# Mutating an antibody Fv against dihydrodipicolinate reductase

The target, dihydrodipicolinate reductase (residues unprefixed): MKNAFVGGLLAIMSAAPAAAQDYRPVTDKAEFLSLLAGKNLSNRLYAVNLAVSPDGTIAGTGAGWDITGTWSWQDGFFCREMSWGGDPIPYNCQLVEVAGNDMRFTIDQGAGDSASFRLR

The starting Fv (heavy chain H: and light chain L:, each numbered sequentially): VH: QVQLVQSGAEVKKPGASVKVSCKASGYTITTSSINWVRQAPGQGLEWMGWIYPKNGSTNYAQKVQGRVTMTADTSTSTAYMDLRSLRSDDTAVYYCARFVRTKSKGNPDVWGQGTTVTVSS VL: DIVMTQTPLSLSVTPGQPASISCKSSQSLQIGDFFNLFYWYLQKPGQPPQLLIYKVSNLYSGVPDRFSGSGSGTDFTLKISRVEAEDVGIYYCMQILGAPGTFGQGTKVEIK

All structures and effects on binding described here were computed, not measured.

## Design 1

H:R101F + H:T102D changed CDR-H3. H:Arg101 had lain against Trp65, Trp84 and Gly85, hydrogen-bonded to the Trp84 backbone and salt-bridged Asp87, while H:Thr102 grazed Gly85 through Asp87. Predicted binding was far weaker than for the starting Fv, which remained the current lead. No reliable pose emerged, so the cause is uncertain: Asp87 may have repelled the new aspartate, or the rigid ring may have fitted poorly.

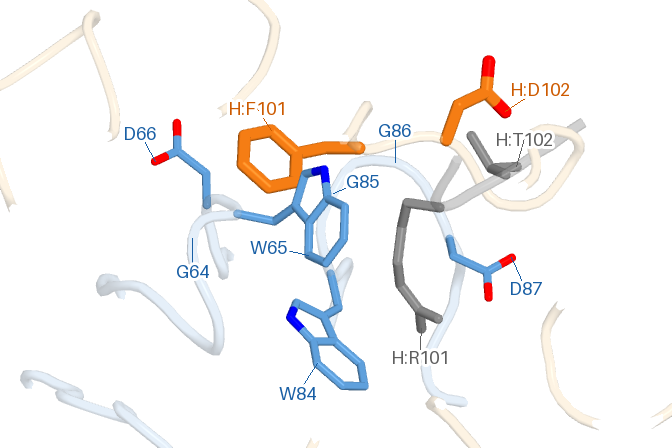
H:R101F + H:T102D laid onto the earlier pose near Trp65, Trp84 and Asp87, with old side chains gray, new ones orange and target residues blue. Here and below, any dashes link polar atoms that lie close in one sampled model; a bond that most other predictions lack is treated as absent in the text.

## Design 2

H:V100I + L:F34P replaced a valine that brushed Trp65 and a phenylalanine nestled among Ile67, Met82, Trp84 and Ile89. The design was a poorer predicted binder. The Fv shifted, the proline met Phe5 instead, and L:Asp33 lost its salt bridge to Arg80. Removing the ring from its hydrophobic patch was the likelier cause, since H:Ile100 still just brushed Trp65.

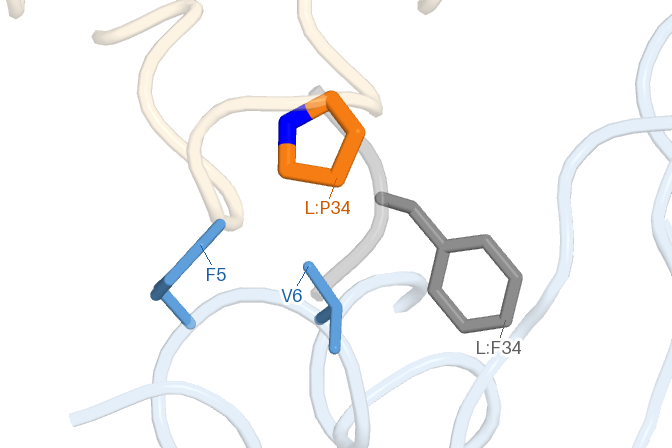
L:F34P near Phe5 and Val6, with the old binder laid onto the new pose.

## Design 3

In H:W50S + L:G98Y, the tryptophan had covered Ala63 and Gly64, and the glycine had skimmed Leu45 and Tyr46. The pair came out behind in the prediction. Neither new residue held a consistent contact, and the pose moved, drawing H:Tyr52 and H:Lys54 off Asp66. Serine probably could not replace the broad indole, though tyrosine may also have been too large.

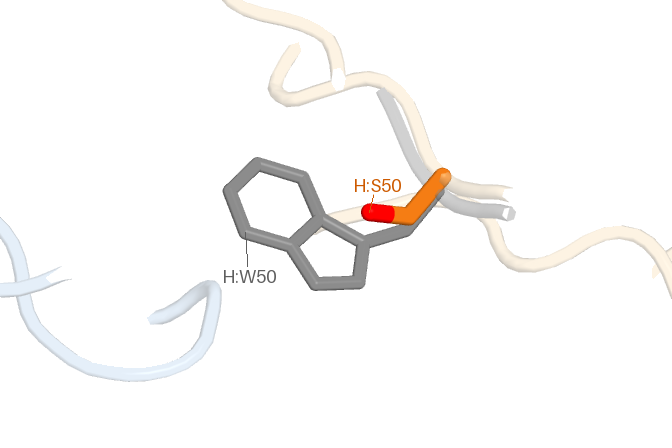
H:W50S, with the old binder laid onto the new pose and no target residue close enough to draw.

## Design 4

H:V100I + L:G32D + L:F34L altered the valine beside Trp65, a glycine bordering Ile107 and Asp113 through Ala115, and the ring on the Met82 patch. The combination was predicted to impair binding. L:Leu34 merely grazed Asp87, and L:Asp32 lay against Ala4. Like proline, leucine failed to hold the patch, suggesting that it prefers an aromatic; a carboxylate introduced near Asp113 may have added repulsion.

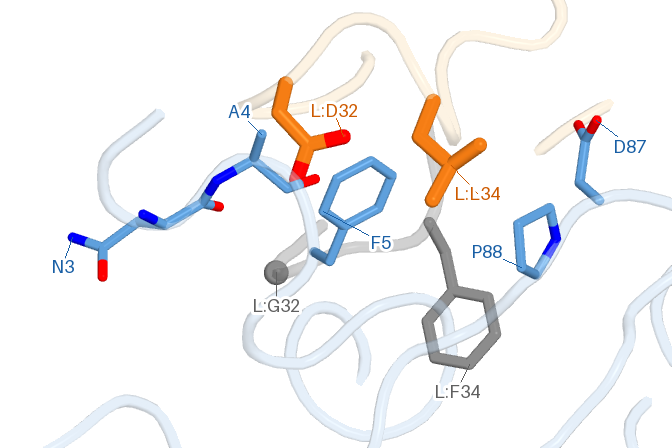
L:G32D + L:F34L near Ala4 and Asp87, with the old binder laid onto the new pose.

## Design 5

H:T31S + L:I31F exchanged a threonine at the edge of Trp65 and an isoleucine resting on Tyr46 and Ala115. Predicted binding was stronger, and this became the current lead. L:Phe31 kept both partners and added Asn43, Val48, Ser116 and Phe117, while L:Gly32 gained a backbone hydrogen bond with Ser114. H:Ser31 stayed peripheral, so the gain probably came from the ring filling space that isoleucine left open.

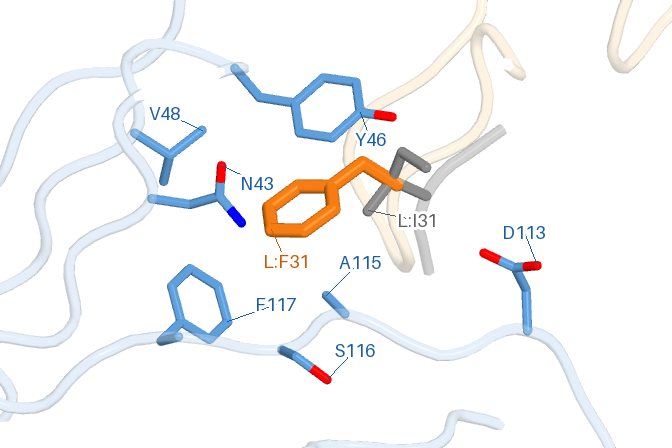
L:I31F among Asn43, Tyr46, Val48, Ala115 and Phe117.

## Design 6

L:S28T + L:L97T changed two neighbors of Tyr46, the serine touching it lightly and the leucine firmly. Predicted binding was essentially unchanged, and neither mutation was kept. L:Thr97 still met Tyr46, and L:Thr28 made a backbone hydrogen bond to it. Gains elsewhere, including L:Ile2 on Leu45, apparently offset losses such as the bond between H:Ser33 and Gly64.

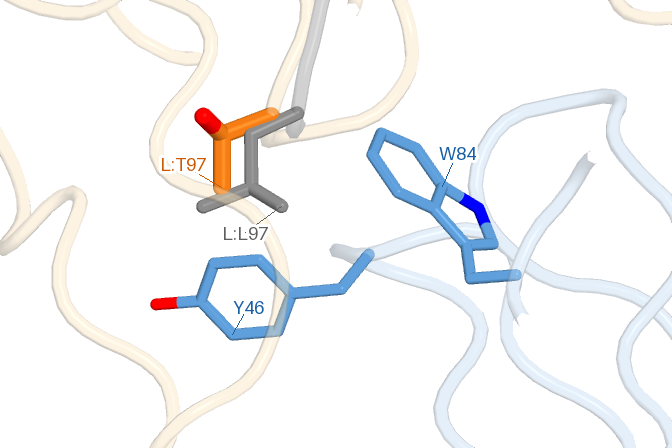
L:L97T beside Tyr46 and Trp84.

## Design 7

H:S31M lengthened a residue that scarcely reached Trp65. It came out level with the current lead in the prediction and was not retained. Methionine made the same glancing contact, suggesting that this side chain contributes little.

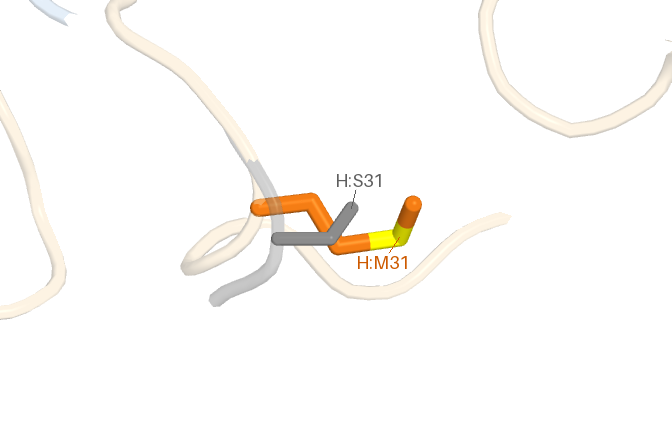
H:S31M, with no target residue near enough to draw.

## Design 8

L:Q30K + L:G32F replaced a glutamine lying against Asp113 and the glycine whose backbone hydrogen-bonded to Asp113 and Ser114. This design was expected to be a weaker binder. L:Phe32 reached Gln94, Ile107 and Ala115, but both backbone bonds disappeared, as did the bond from L:Asp33 to Gln94. L:Lys30 formed no salt bridge with Asp113. The ring's packing perhaps failed to repay these combined losses.

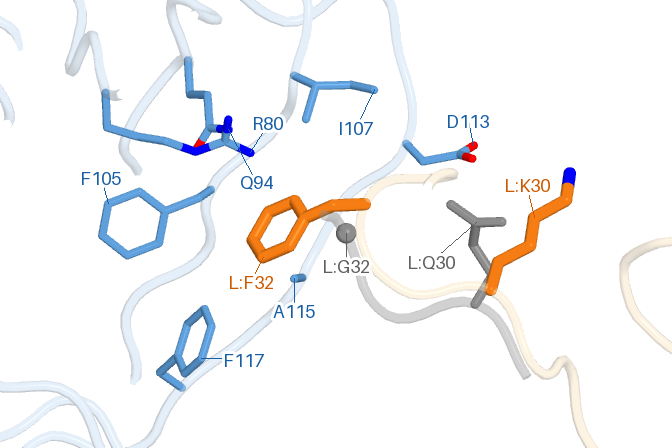
L:Q30K + L:G32F near Gln94, Ile107, Asp113 and Ala115.

## Design 9

L:Q27M + L:Q30H + L:Y39L involved, respectively, a light contact with Leu45, a firm one with Asp113 and a light one with Trp65. Predicted binding was weaker. Methionine settled on Leu45 and histidine hydrogen-bonded to Asp113, but L:Leu39 made no lasting contact and H:Phe99 came off Trp65. The tyrosine may have been supporting the residues around that target ring.

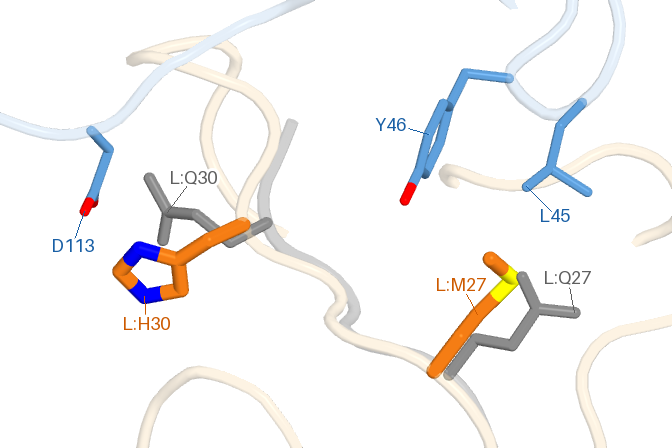
L:Q27M + L:Q30H with Leu45, Tyr46 and Asp113.

## Design 10

H:S33D + L:F31S + L:G98H changed the serine backbone-bonded to Gly64, the ring contacting Tyr46, Val48 and Phe117, and the glycine skirting Leu45. The result was a far poorer predicted binder, with no trustworthy pose. Losing the ring plausibly mattered, although crowding at either small residue could have contributed.

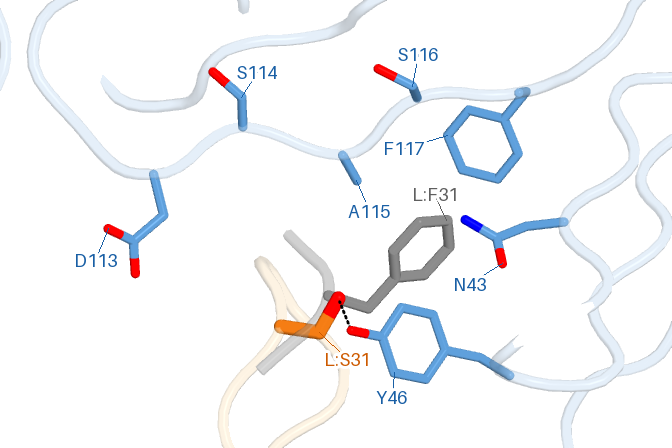
L:F31S near Asn43, Tyr46, Ala115 and Phe117.

## Design 11

L:A99I enlarged a CDR-L3 residue whose only contact was a backbone hydrogen bond with Leu45. It came out far ahead in the prediction and became the current lead. Isoleucine preserved that bond and pressed against Leu45 and Ala47, while L:Gln27 gained a hydrogen bond to Tyr46. This lone mutation probably worked by burying more nonpolar surface where the backbone was already anchored.

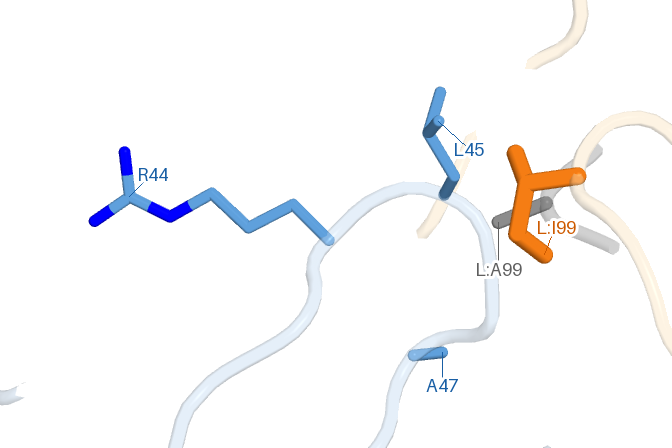
L:A99I beside Arg44, Leu45 and Ala47.

## Design 12

H:R101I + L:G32L + L:G98A replaced the arginine paired with Asp87, the glycine bonded to Asp113 and Ser114, and the glycine grazing Leu45 and Tyr46. Together they were predicted to improve binding, and all three entered the current lead.

H:Ile101 gave up the arginine's polar bonds but stayed on Trp65, Trp84 and Gly85. L:Leu32 traded its backbone bonds for contact with Ile107, Ser114, Ala115 and Phe117. L:Ala98 fitted against Leu45 and Tyr46, and L:Phe35 gained Trp84 and Asp87. Better hydrophobic packing seems to have outweighed the polar losses, though no single mutation can be credited.

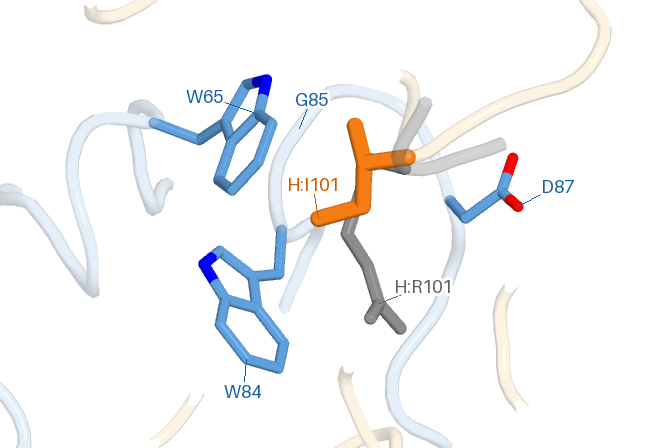
H:R101I with Trp65, Trp84, Gly85 and Asp87.

## Design 13

L:F31I + L:I99A restored two starting residues, removing the ring that spanned Asn43, Val48 and Phe117 and the branch on Leu45 and Ala47. Predicted binding was far weaker. L:Ile31 reached only Tyr46 and Ala115, L:Ala99 kept only its backbone bond, and L:Phe34 lost Ile67. This supported the inference that the larger side chains supplied valuable packing.

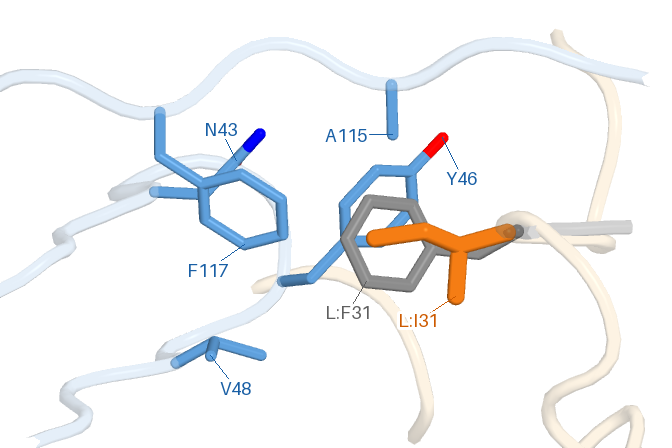
L:F31I among Asn43, Tyr46, Val48, Ala115 and Phe117.

## Design 14

H:S32W put an indole where a serine had sat against Trp65. The design fell far behind in the prediction. The tryptophan found no stable target contact. That loss alone hardly explains so large an effect, but the site may have room only for a small residue.

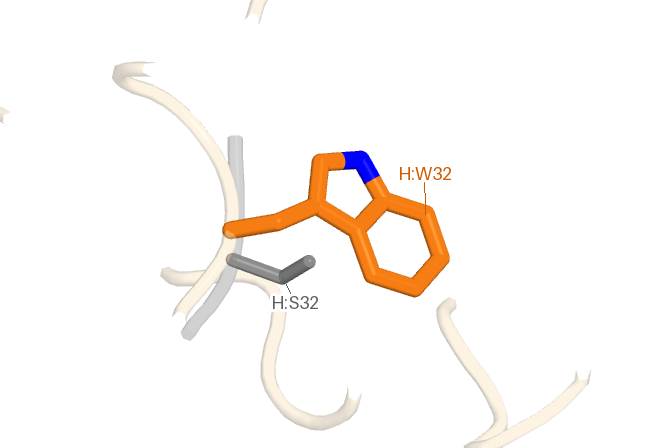
H:S32W, with the old binder laid onto the new pose and no target residue within drawing range.

## Design 15

H:W50Y + L:L37W + L:K55R changed the indole over Ala47, Ala63 and Gly64, the leucine touching Trp65 and Trp84, and the lysine paired with Asp87. The design was expected to be a much weaker binder. Arginine kept the salt bridge, and tyrosine lost Ala47 but hydrogen-bonded to the Gly64 backbone. L:Trp37 held only Trp84, while H:Phe99 and L:Ile96 also lost Trp65, suggesting that added bulk disrupted the cluster around that ring.

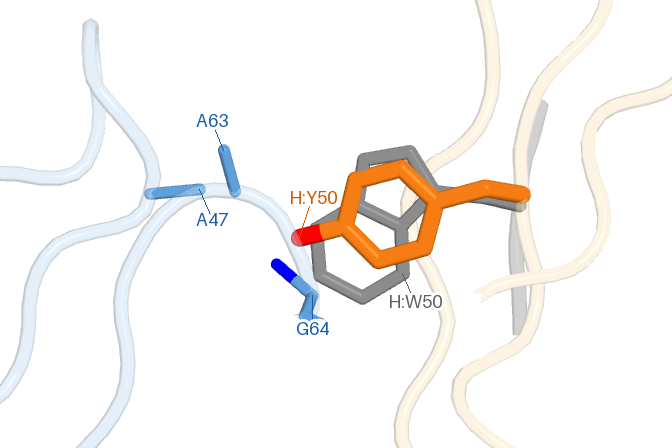
H:W50Y beside Ala47, Ala63 and Gly64.

## Design 16

L:F35W enlarged a ring lying on Trp84, Asp87, Pro88 and Ile89. It was predicted to impair binding severely. Tryptophan only brushed Trp84 and Asp87, and L:Phe31, L:Leu32 and L:Phe34 lost Asn43, Phe117 and Ile67, respectively. The larger ring probably unsettled much of CDR-L1.

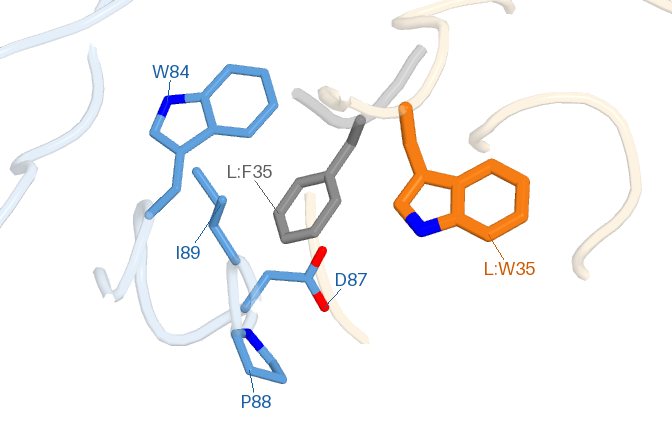
L:F35W near Trp84, Asp87, Pro88 and Ile89.

## What the target wants from a binder

Design 12 was the best overall and a far better predicted binder than the start. It carried H:T31S + H:R101I + L:I31F + L:G32L + L:G98A + L:A99I.

Its sequence: VH: QVQLVQSGAEVKKPGASVKVSCKASGYTITSSSINWVRQAPGQGLEWMGWIYPKNGSTNYAQKVQGRVTMTADTSTSTAYMDLRSLRSDDTAVYYCARFVITKSKGNPDVWGQGTTVTVSS VL: DIVMTQTPLSLSVTPGQPASISCKSSQSLQFLDFFNLFYWYLQKPGQPPQLLIYKVSNLYSGVPDRFSGSGSGTDFTLKISRVEAEDVGIYYCMQILAIPGTFGQGTKVEIK

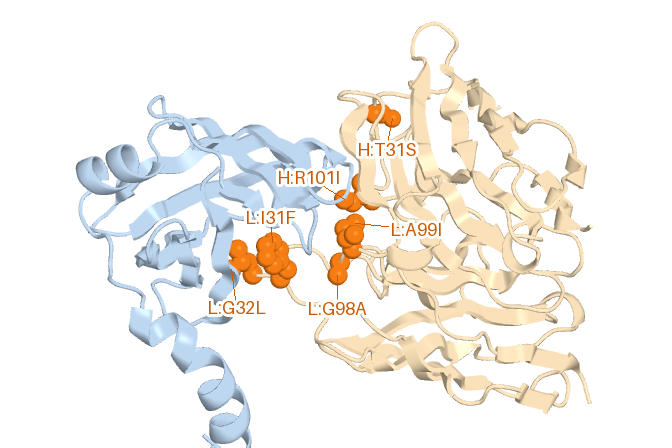
The final complex, with the target pale blue, the binder pale orange and side chains that differ from the start as orange spheres.

The predictions favored closely fitted hydrophobic side chains, especially in the light chain. In CDR-L1, that meant L:Phe31 against Tyr46 and Phe117, L:Leu32 on Ile107, and L:Phe34 and L:Phe35 around Trp84 and Ile89. In CDR-L3, it meant small L:Ala98 and branched L:Ile99 on Leu45, the latter being the clearest individual gain.

The favored designs also kept Trp65 surrounded by small H:Ser32 and nonpolar H:Phe99, L:Leu37 and L:Ile96, with H:Trp50 and the H:Ser33 backbone holding Gly64. Salt bridges remained from H:Lys54 to Asp66, L:Asp33 to Arg80 and L:Lys55 to Asp87, whereas H:Arg101 could give way to isoleucine alongside added packing.

The predictions disfavored tryptophan in place of H:Ser32 or L:Phe35. With less certainty, because those mutations came in groups, they also argued against enlarging L:Leu37, adding acids near Asp87 or Asp113, and shrinking L:Phe31, L:Phe34 or H:Trp50.